Side-chain changes in a minibinder against a Terrabacteria amino acid transporter

The target was a protein from the Terrabacteria group annotated as an amino acid transporter. Its site combined a helical stretch with neighboring loops and strands, offering nonpolar side chains, exposed backbone and several charges.

Target sequence: MQTDGTDAGEVHTVLDALTAAGCDAWIGGGWGVDALGGRRTPPHRDLDLAIAAEHEPAALQALGRLGYVVETDWRPVRVEVVAGGRGRVDLHRVTFDEAGDGRQAGPLWPKGCFTTGTIVGRPVGCISVEQQLLFHSGYEPRDVDRADLALLRSLTMP

Starting 68-residue binder: MRRRTEAQREFAEAVEEFARESRELQRQFKARMGLPAEDVTEIFRVFAQSFLGVSLDELVEIYRRARR

In silico complex, binder last:
Amino acid sequence: MQTDGTDAGEVHTVLDALTAAGCDAWIGGGWGVDALGGRRTPPHRDLDLAIAAEHEPAALQALGRLGYVVETDWRPVRVEVVAGGRGRVDLHRVTFDEAGDGRQAGPLWPKGCFTTGTIVGRPVGCISVEQQLLFHSGYEPRDVDRADLALLRSLTMP
Amino acid sequence: MRRRTEAQREFAEAVEEFARESRELQRQFKARMGLPAEDVTEIFRVFAQSFLGVSLDELVEIYRRARR
Repeated sequence: MQTDGTDAGEVHTVLDALTAAGCDAWIGGGWGVDALGGRRTPPHRDLDLAIAAEHEPAALQALGRLGYVVETDWRPVRVEVVAGGRGRVDLHRVTFDEAGDGRQAGPLWPKGCFTTGTIVGRPVGCISVEQQLLFHSGYEPRDVDRADLALLRSLTMP
Repeated sequence: MRRRTEAQREFAEAVEEFARESRELQRQFKARMGLPAEDVTEIFRVFAQSFLGVSLDELVEIYRRARR
């Protein structure tokens, strides 16, 4: 039975392969919102990963060994790789300074923009609630974005 | 009551500043590329997910290269 989009099992398969290749990665996008909120939603179409710029070649190689091929190339900003019938991964490159902060002025990569969330009982690295809110403020939200924004805003209220 | 902590207030200000800067960049990009507003919005959605700030010239170059 085929599933639509990148399911939770494939998320962990991808993350394990990147870890084995020495590539740190943090989940953004819809999977990242799920990881932060602990909610269970239908599989998302894309898995959005922030990855250190120096790790991008090794990450693409590891994903290639899993059967992922480049479909959309917006490098150096973003590259999308696809394994038909299994998953779709968007790699978003990040440049870090020696303190571990991102280097670009906007969107900012403040200290602590990465945190730990949970997908199906396993801890995963993901983008913080605050950073997700900042990223979402840069464009007019779609309906799916409004649902994510509502969840994110609820997580900033103690 | 509806008051925010100083940290929350500083973050809200950063969000407003980023949103304003992003809207201005979107306007300049639209004018330079001649694209429909909805196409520009979609491009900037991709950039927000890319977690990078880019200049107008960089954005134009990336978009033109990707379209080839």

At the start, the binder's first helix lay along target Glu130 to Gly138. Its second helix reached target Tyr139 to Arg142 and, with the third helix, flanked target Trp74. The loop between those two helices met target His92. Every structure and every effect on binding described here came from a computational model, and none was measured. Each variant was made from the best design so far, called the template, and compared with it.

1. The interaction made by the F18M/F51Y/R65F variant was predicted to lose a great deal of strength against the template. Binder Phe18 had rested against target Pro107, Leu134 and Gly138, while binder Phe51 only grazed the target. Binder Arg65 had hydrogen-bonded to the backbone of target Arg75, which a phenylalanine side chain cannot do. The variant could not be placed reliably, so its contacts were unknown, and the template stayed.

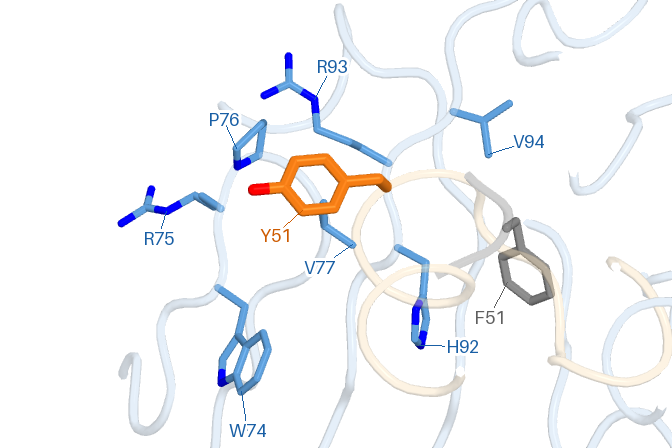
F51Y laid onto the earlier design's pose near target Trp74, Val77 and His92, with the old side chain gray, the new one orange and target residues blue. The close-ups each come from a single predicted structure, whose polar contacts are dashed; a bond that most other predictions lack is treated as absent in the text.

2. Next, F11H/Q49L/Y63M was examined, and predicted binding was enhanced. Binder Gln49 had touched target His92; leucine also reached target Ile127 and Phe135, a plausible gain from putting a nonpolar side chain among nonpolar neighbors. Binder His11 kept phenylalanine's contacts with target Glu130 and Leu133 and added a hydrogen bond to the Glu130 backbone. Binder Met63, like the tyrosine, lay against target Trp74. Their separate contributions were unresolved, and all three were carried forward.

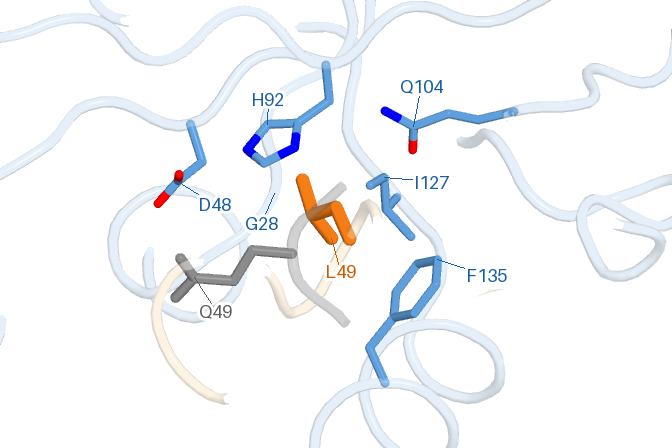
Q49L among target Gly28, His92, Ile127 and Phe135.

3. For the binder carrying F18M/L52D/A66P, the modelled association was disfavored relative to the template. Binder residue 18 left target Leu134, Phe135 and Gly138 for Pro107 as the pose shifted. Binder Asp52 lost leucine's hold on target Gly106 and Phe135, and binder Pro66 lost alanine's on target Trp74. A charge at a nonpolar contact and a proline in a helix could each have been costly. The variant was dropped.

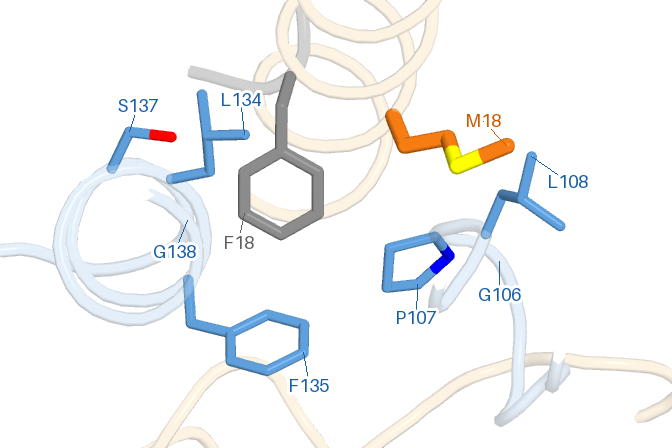
F18M near target Pro107, Leu134, Phe135 and Gly138.

4. With H11Q/F18Y/V54M introduced, the predicted affinity held steady. Binder Gln11 preserved the hydrogen bond to the target's Glu130 backbone, and binder Tyr18 stayed on target Leu134 and Gly138, though not Phe135. Binder residue 54 traded a backbone hydrogen bond with target Ala105 for contact with target Val77. Retaining a donor at 11 and a ring at 18 may explain the tolerance. The template was unchanged.

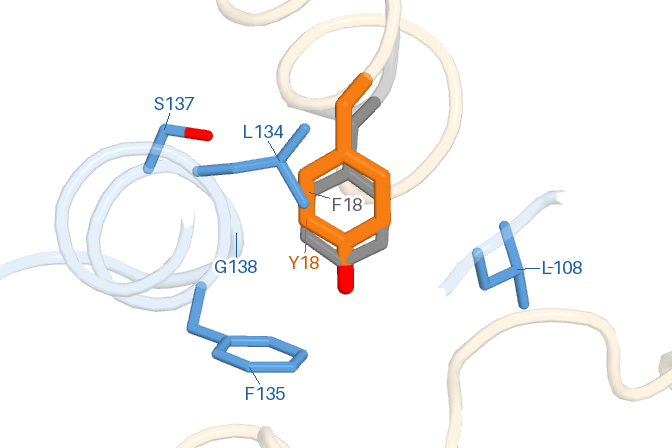
F18Y beside target Leu134, Phe135 and Gly138.

5. The R2I/F18V/A66I variant's computed binding fell far short of the template's, and it was discarded. Of the target residues under binder Phe18, valine reached only Leu134; it is short and beta-branched, and suits helices poorly. Binder Ile66 still met target Trp74, while binder Ile2 lost arginine's faint contact with target Pro158. Position 18 was a plausible cause, but was not isolated.

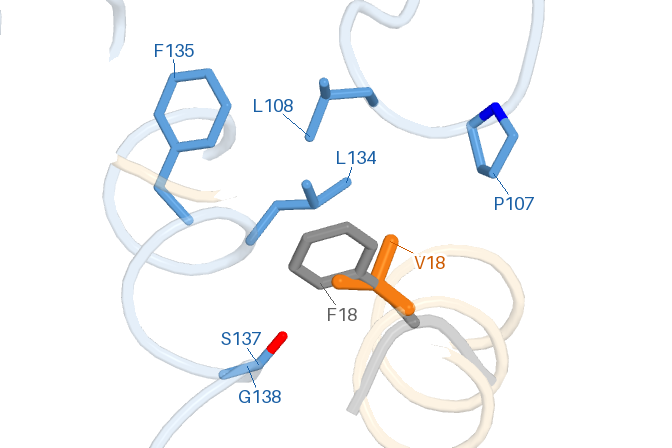
F18V beside target Pro107, Leu134 and Phe135.

6. The interaction made by the Q26R/F44Y/A48M variant was predicted to be much weaker than the template's. Binder Gln26 had hydrogen-bonded to the backbone of target Gly138, and binder Phe44 and Ala48 had skimmed the surface around target Tyr139. All three replacements were larger, so crowding was possible, but no dependable pose emerged to show it. None was kept.

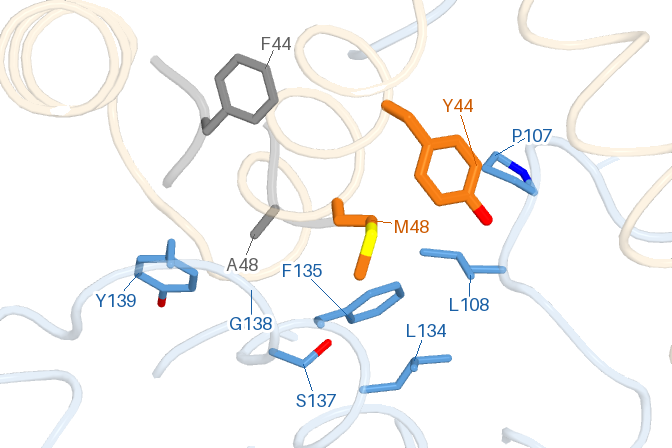
A48M and F44Y near target Phe135, Gly138 and Tyr139.

7. When S50D/V54S/I62V was examined, modelled binding was essentially unaffected. Binder Asp50 retained serine's contacts with target Val77 and His92, adding a salt bridge to target Arg78 and a hydrogen bond to target Gln104. Binder residue 54 lost its backbone bond to target Ala105, and binder Val62 stayed on target Trp74. That loss, or the cost of stripping water from a carboxylate, may have offset the gains. The template was retained.

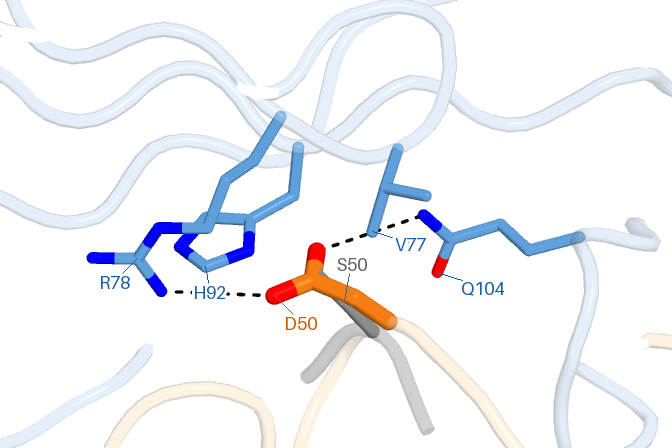
S50D with target Val77, Arg78, His92 and Gln104.

8. For the binder carrying F18I/T41A/R45M, the predicted association was strongly disfavored. Binder Arg45 had lain against target Tyr139 and Arg142, so methionine removed a possible charge repulsion. However, the variant also gave up binder Thr41, which had touched target Glu140, and the ring of binder Phe18. Without a trustworthy pose the effects could not be traced, and the template stood.

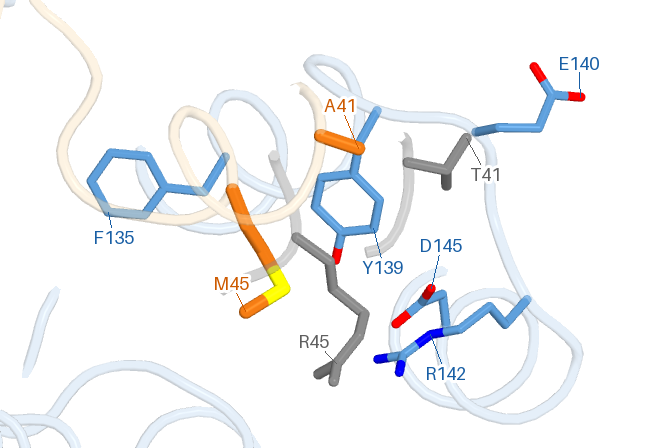
R45M and T41A near target Tyr139, Glu140 and Arg142.

9. With F47L introduced, the predicted affinity rose. Binder Phe47 had contacted target Trp74 and Val77, whereas leucine touched only Trp74. Around it, binder Val46 gained target Arg78 and binder Ile62 gained target Pro76 and Val77, although binder Ala66 eased away from Trp74. The smaller nonpolar side chain probably let its neighbors settle closer. This substitution alone accounted for the improvement and joined the template.

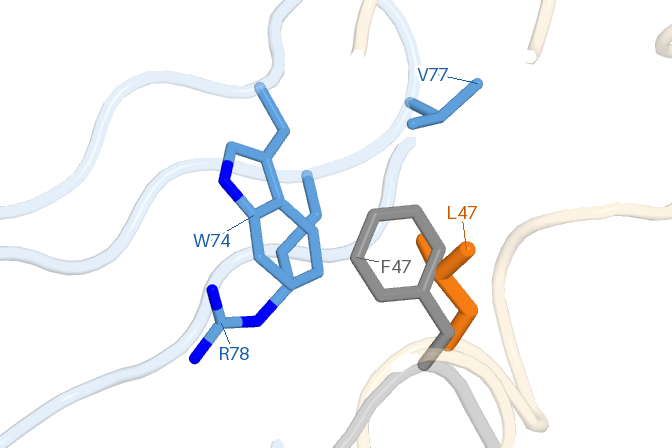
F47L beside target Trp74, Val77 and Arg78.

10. The D39T variant's modelled binding underperformed the template's. Neither aspartate nor threonine at this position in the binder's second helix made lasting contact with the target, though binder Leu52 lost its contact with target Leu108. The local contacts did not explain the result, and binder Asp39 was kept.

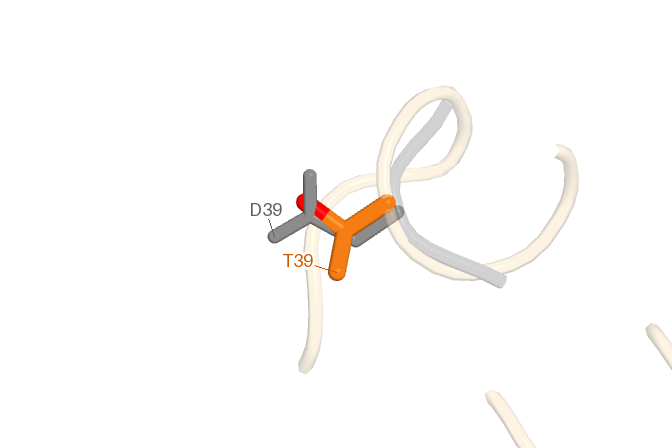
D39T, with no target residue close enough to be drawn.

11. The interaction made by the H11W/E17L/V46D variant lost much of the template's predicted strength. Binder Trp11 spread across target Pro110, Glu130, Gln131 and Leu134 but lacked histidine's hydrogen bond. Binder Asp46 exchanged valine's packing against target Trp74 and Arg78 for a backbone hydrogen bond to Arg78, and binder residue 17 stayed off the interface. Broader contact at 11 apparently could not make up for the losses, and the variant was set aside.

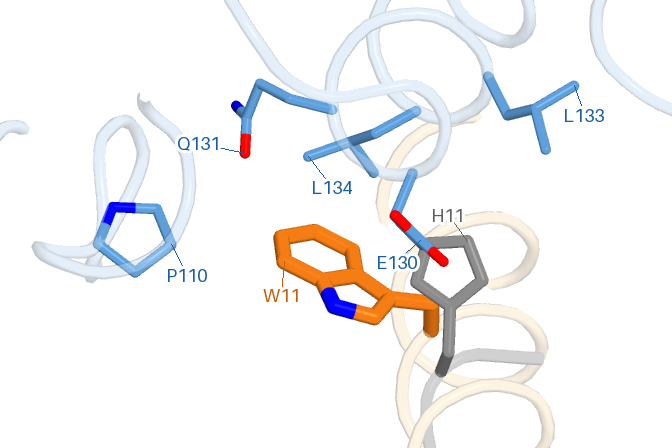
H11W among target Pro110, Glu130, Gln131 and Leu134.

12. Here F18M/E21W/A66K was examined, and computed binding was diminished. Binder Met18 kept target Leu134 but exchanged Phe135 and Gly138 for Pro107. Binder Trp21 also reached that proline, where glutamate had made no lasting contact, and binder Lys66 lay against target Asp73 and Trp74, which alanine had only brushed. Losing the ring at 18, or binder Ala19's contact with target Ser137, may have outweighed these additions. The template stayed.

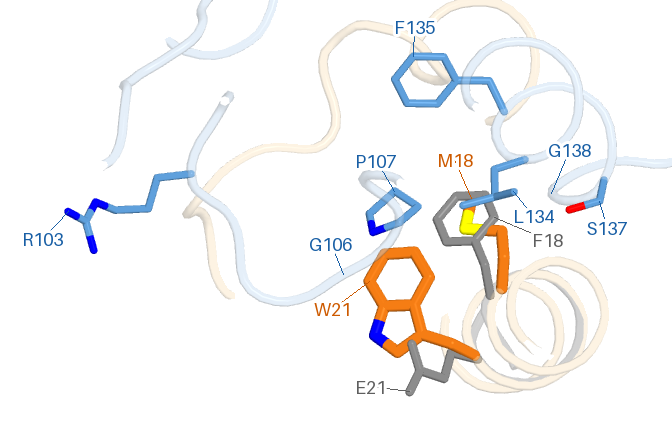
F18M and E21W near target Pro107, Leu134 and Phe135.

13. For the binder carrying V46W, the predicted association was disfavored relative to the template. Tryptophan touched the same target residues as valine, Trp74 and Arg78, so the contacts offered no clear explanation. The large indole found no new partner and may have fitted less comfortably. Valine was retained.

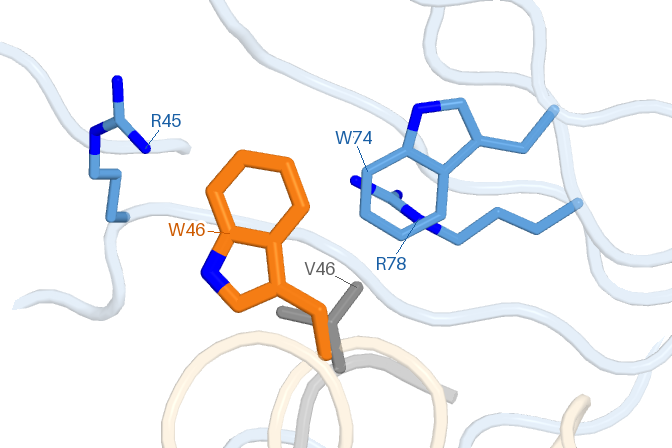
V46W beside the target's Arg45, Trp74 and Arg78.

14. With A19N/S22R/I62Y introduced, the expected affinity fell sharply. Binder Ala19 had sat against target Ser137, binder Ser22 had hydrogen-bonded to the target's Gly138 backbone, and binder Ile62 had nestled against target Trp74, Pro76 and Val77. Such close approaches may leave little room for larger side chains, although the variant could not be positioned with any certainty. It was dropped.

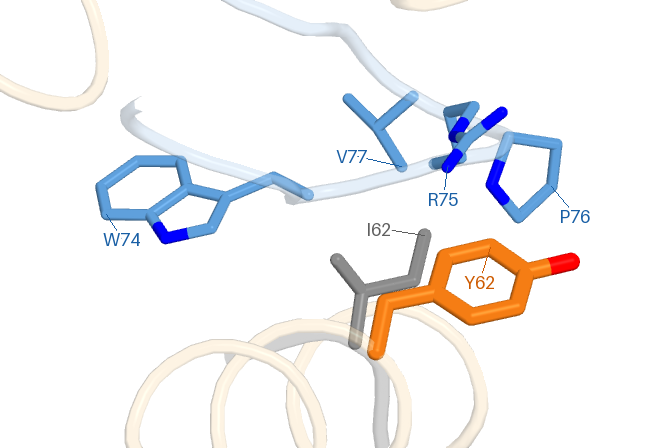
I62Y near target Trp74, Arg75, Pro76 and Val77.

15. The F18T variant's predicted binding underperformed the template's. Threonine kept target Leu134 but no longer reached Phe135 or Gly138. Elsewhere, binder Val15 gained a backbone hydrogen bond to target Ser137, and binder Thr41 left target Glu140. This substitution isolated position 18 and suggested that a small, beta-branched side chain was a poor substitute for the ring. It was not adopted.

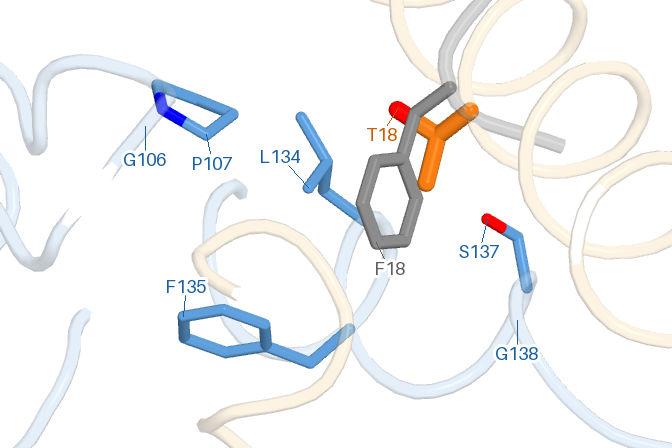
F18T beside target Leu134, Phe135, Ser137 and Gly138.

16. The interaction made by the S50P/I62L/M63F variant was modelled as far weaker than the template's. Lacking both a hydroxyl and a backbone NH, binder Pro50 lost serine's hydrogen bonds to target His92 and the Val77 backbone. Adjacent binder Leu49 lost target His92 and Ile127, suggesting a disturbed loop. Binder Leu62 and Phe63 both still met target Trp74, but residue 62 gave up target Pro76 and Val77. The template stood.

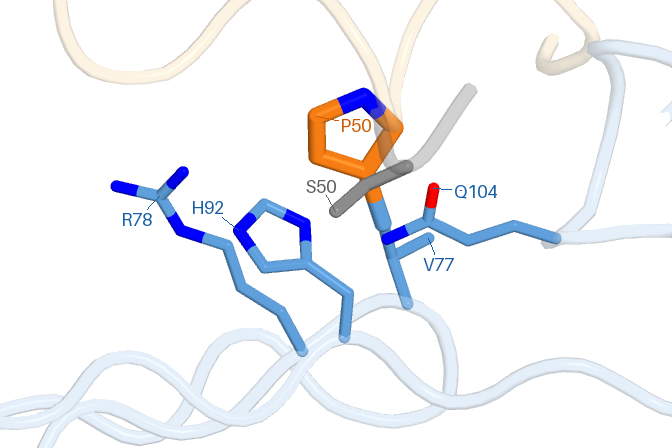
S50P with target Val77, Arg78, His92 and Gln104.

17. When F18L/E21Y/L52F was examined, predicted binding was greatly diminished. Binder Phe18 had covered target Leu134, Phe135 and Gly138, binder Leu52 had touched target Leu108, and binder Glu21 had no stable partner on the target. Removing the ring at 18 or adding bulk elsewhere might have been responsible, but no reliable pose was available to decide. The variant was discarded.

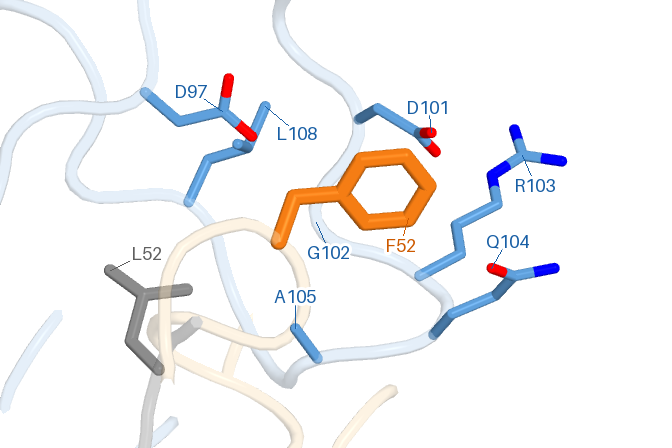
L52F laid onto the earlier design's pose near target Gln104, Ala105 and Leu108.

18. For the binder carrying F18H/F51I/S55T, the predicted association was favored over the template. Binder His18 retained only target Leu134, and binder residues 51 and 55 made no lasting target contact before or after. Binder Val15 gained a backbone hydrogen bond to target Ser137 and binder Leu47 reached target Arg78, while binder Thr41 and Val54 lost contacts. F18T had produced several of the same changes with the opposite outcome, so contacts alone did not explain the gain. Histidine's flat ring or a change in the loop's shape may have mattered. All three substitutions were kept.

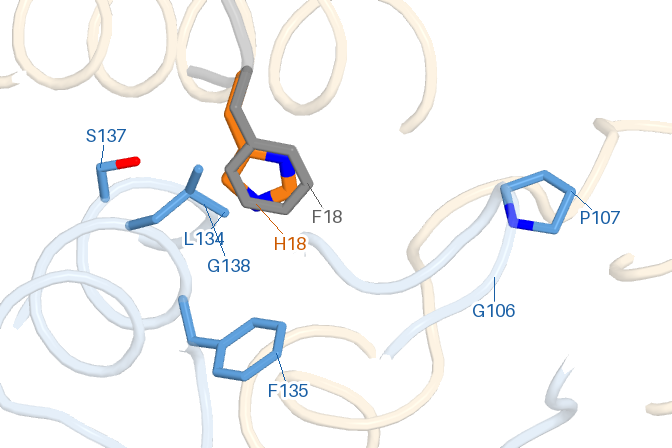
F18H beside target Leu134, Phe135, Ser137 and Gly138.

The best design overall carried F11H/F18H/F47L/Q49L/F51I/S55T/Y63M. It was predicted to bind far better than the starting binder, and its interface was modelled with confidence.

Final sequence: MRRRTEAQREHAEAVEEHARESRELQRQFKARMGLPAEDVTEIFRVLALSILGVTLDELVEIMRRARR

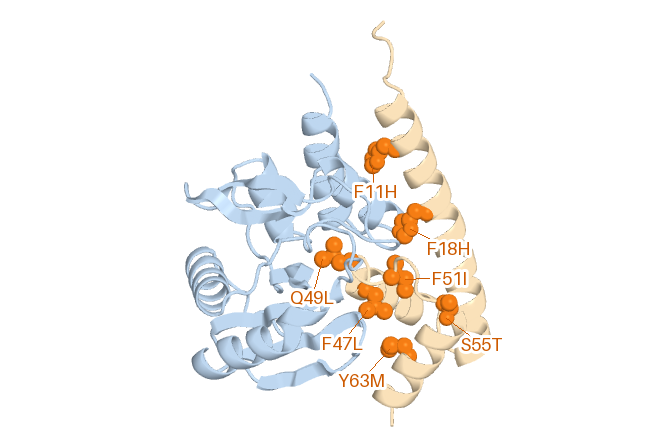
The whole final complex, with the target pale blue, the binder pale orange and the side chains that differ from the start as orange spheres.

Along the binder's first helix, the predictions favored hydrogen bonds to exposed target backbone, from binder His11 to Glu130 and from binder Ser22 and Gln26 to Gly138. Between them, compact binder Val15 and Ala19 lay against target Leu134 and Ser137. Binder position 18 appeared to want a ring: phenylalanine, tyrosine and histidine occurred in variants that held or improved, whereas every variant with methionine, valine, isoleucine, leucine or threonine there fared worse. Only threonine was tested alone.

Around target Trp74, the predictions favored moderately sized nonpolar side chains, namely binder Val46, Leu47, Ile62 and Met63. Single substitutions showed leucine preferred to phenylalanine at 47 and valine to tryptophan at 46. In the binder's loop, the favored arrangement put nonpolar Leu49 against target His92, Ile127 and Phe135, a hydrogen-bonding serine or aspartate at 50, and leucine at 52. Binder Arg65 bonded to the target's Arg75 backbone, and binder Glu42 formed a salt bridge with target Arg142.

The predictions argued against threonine at binder position 39 and, less certainly because the substitutions came in groups, against proline at 50 or 66, aspartate at 46 or 52, and bulkier residues at 19, 22, 26, 48 or 62. Overall, they favored a close fit with preserved hydrogen bonds to the target backbone over larger side chains that simply touched more of the target.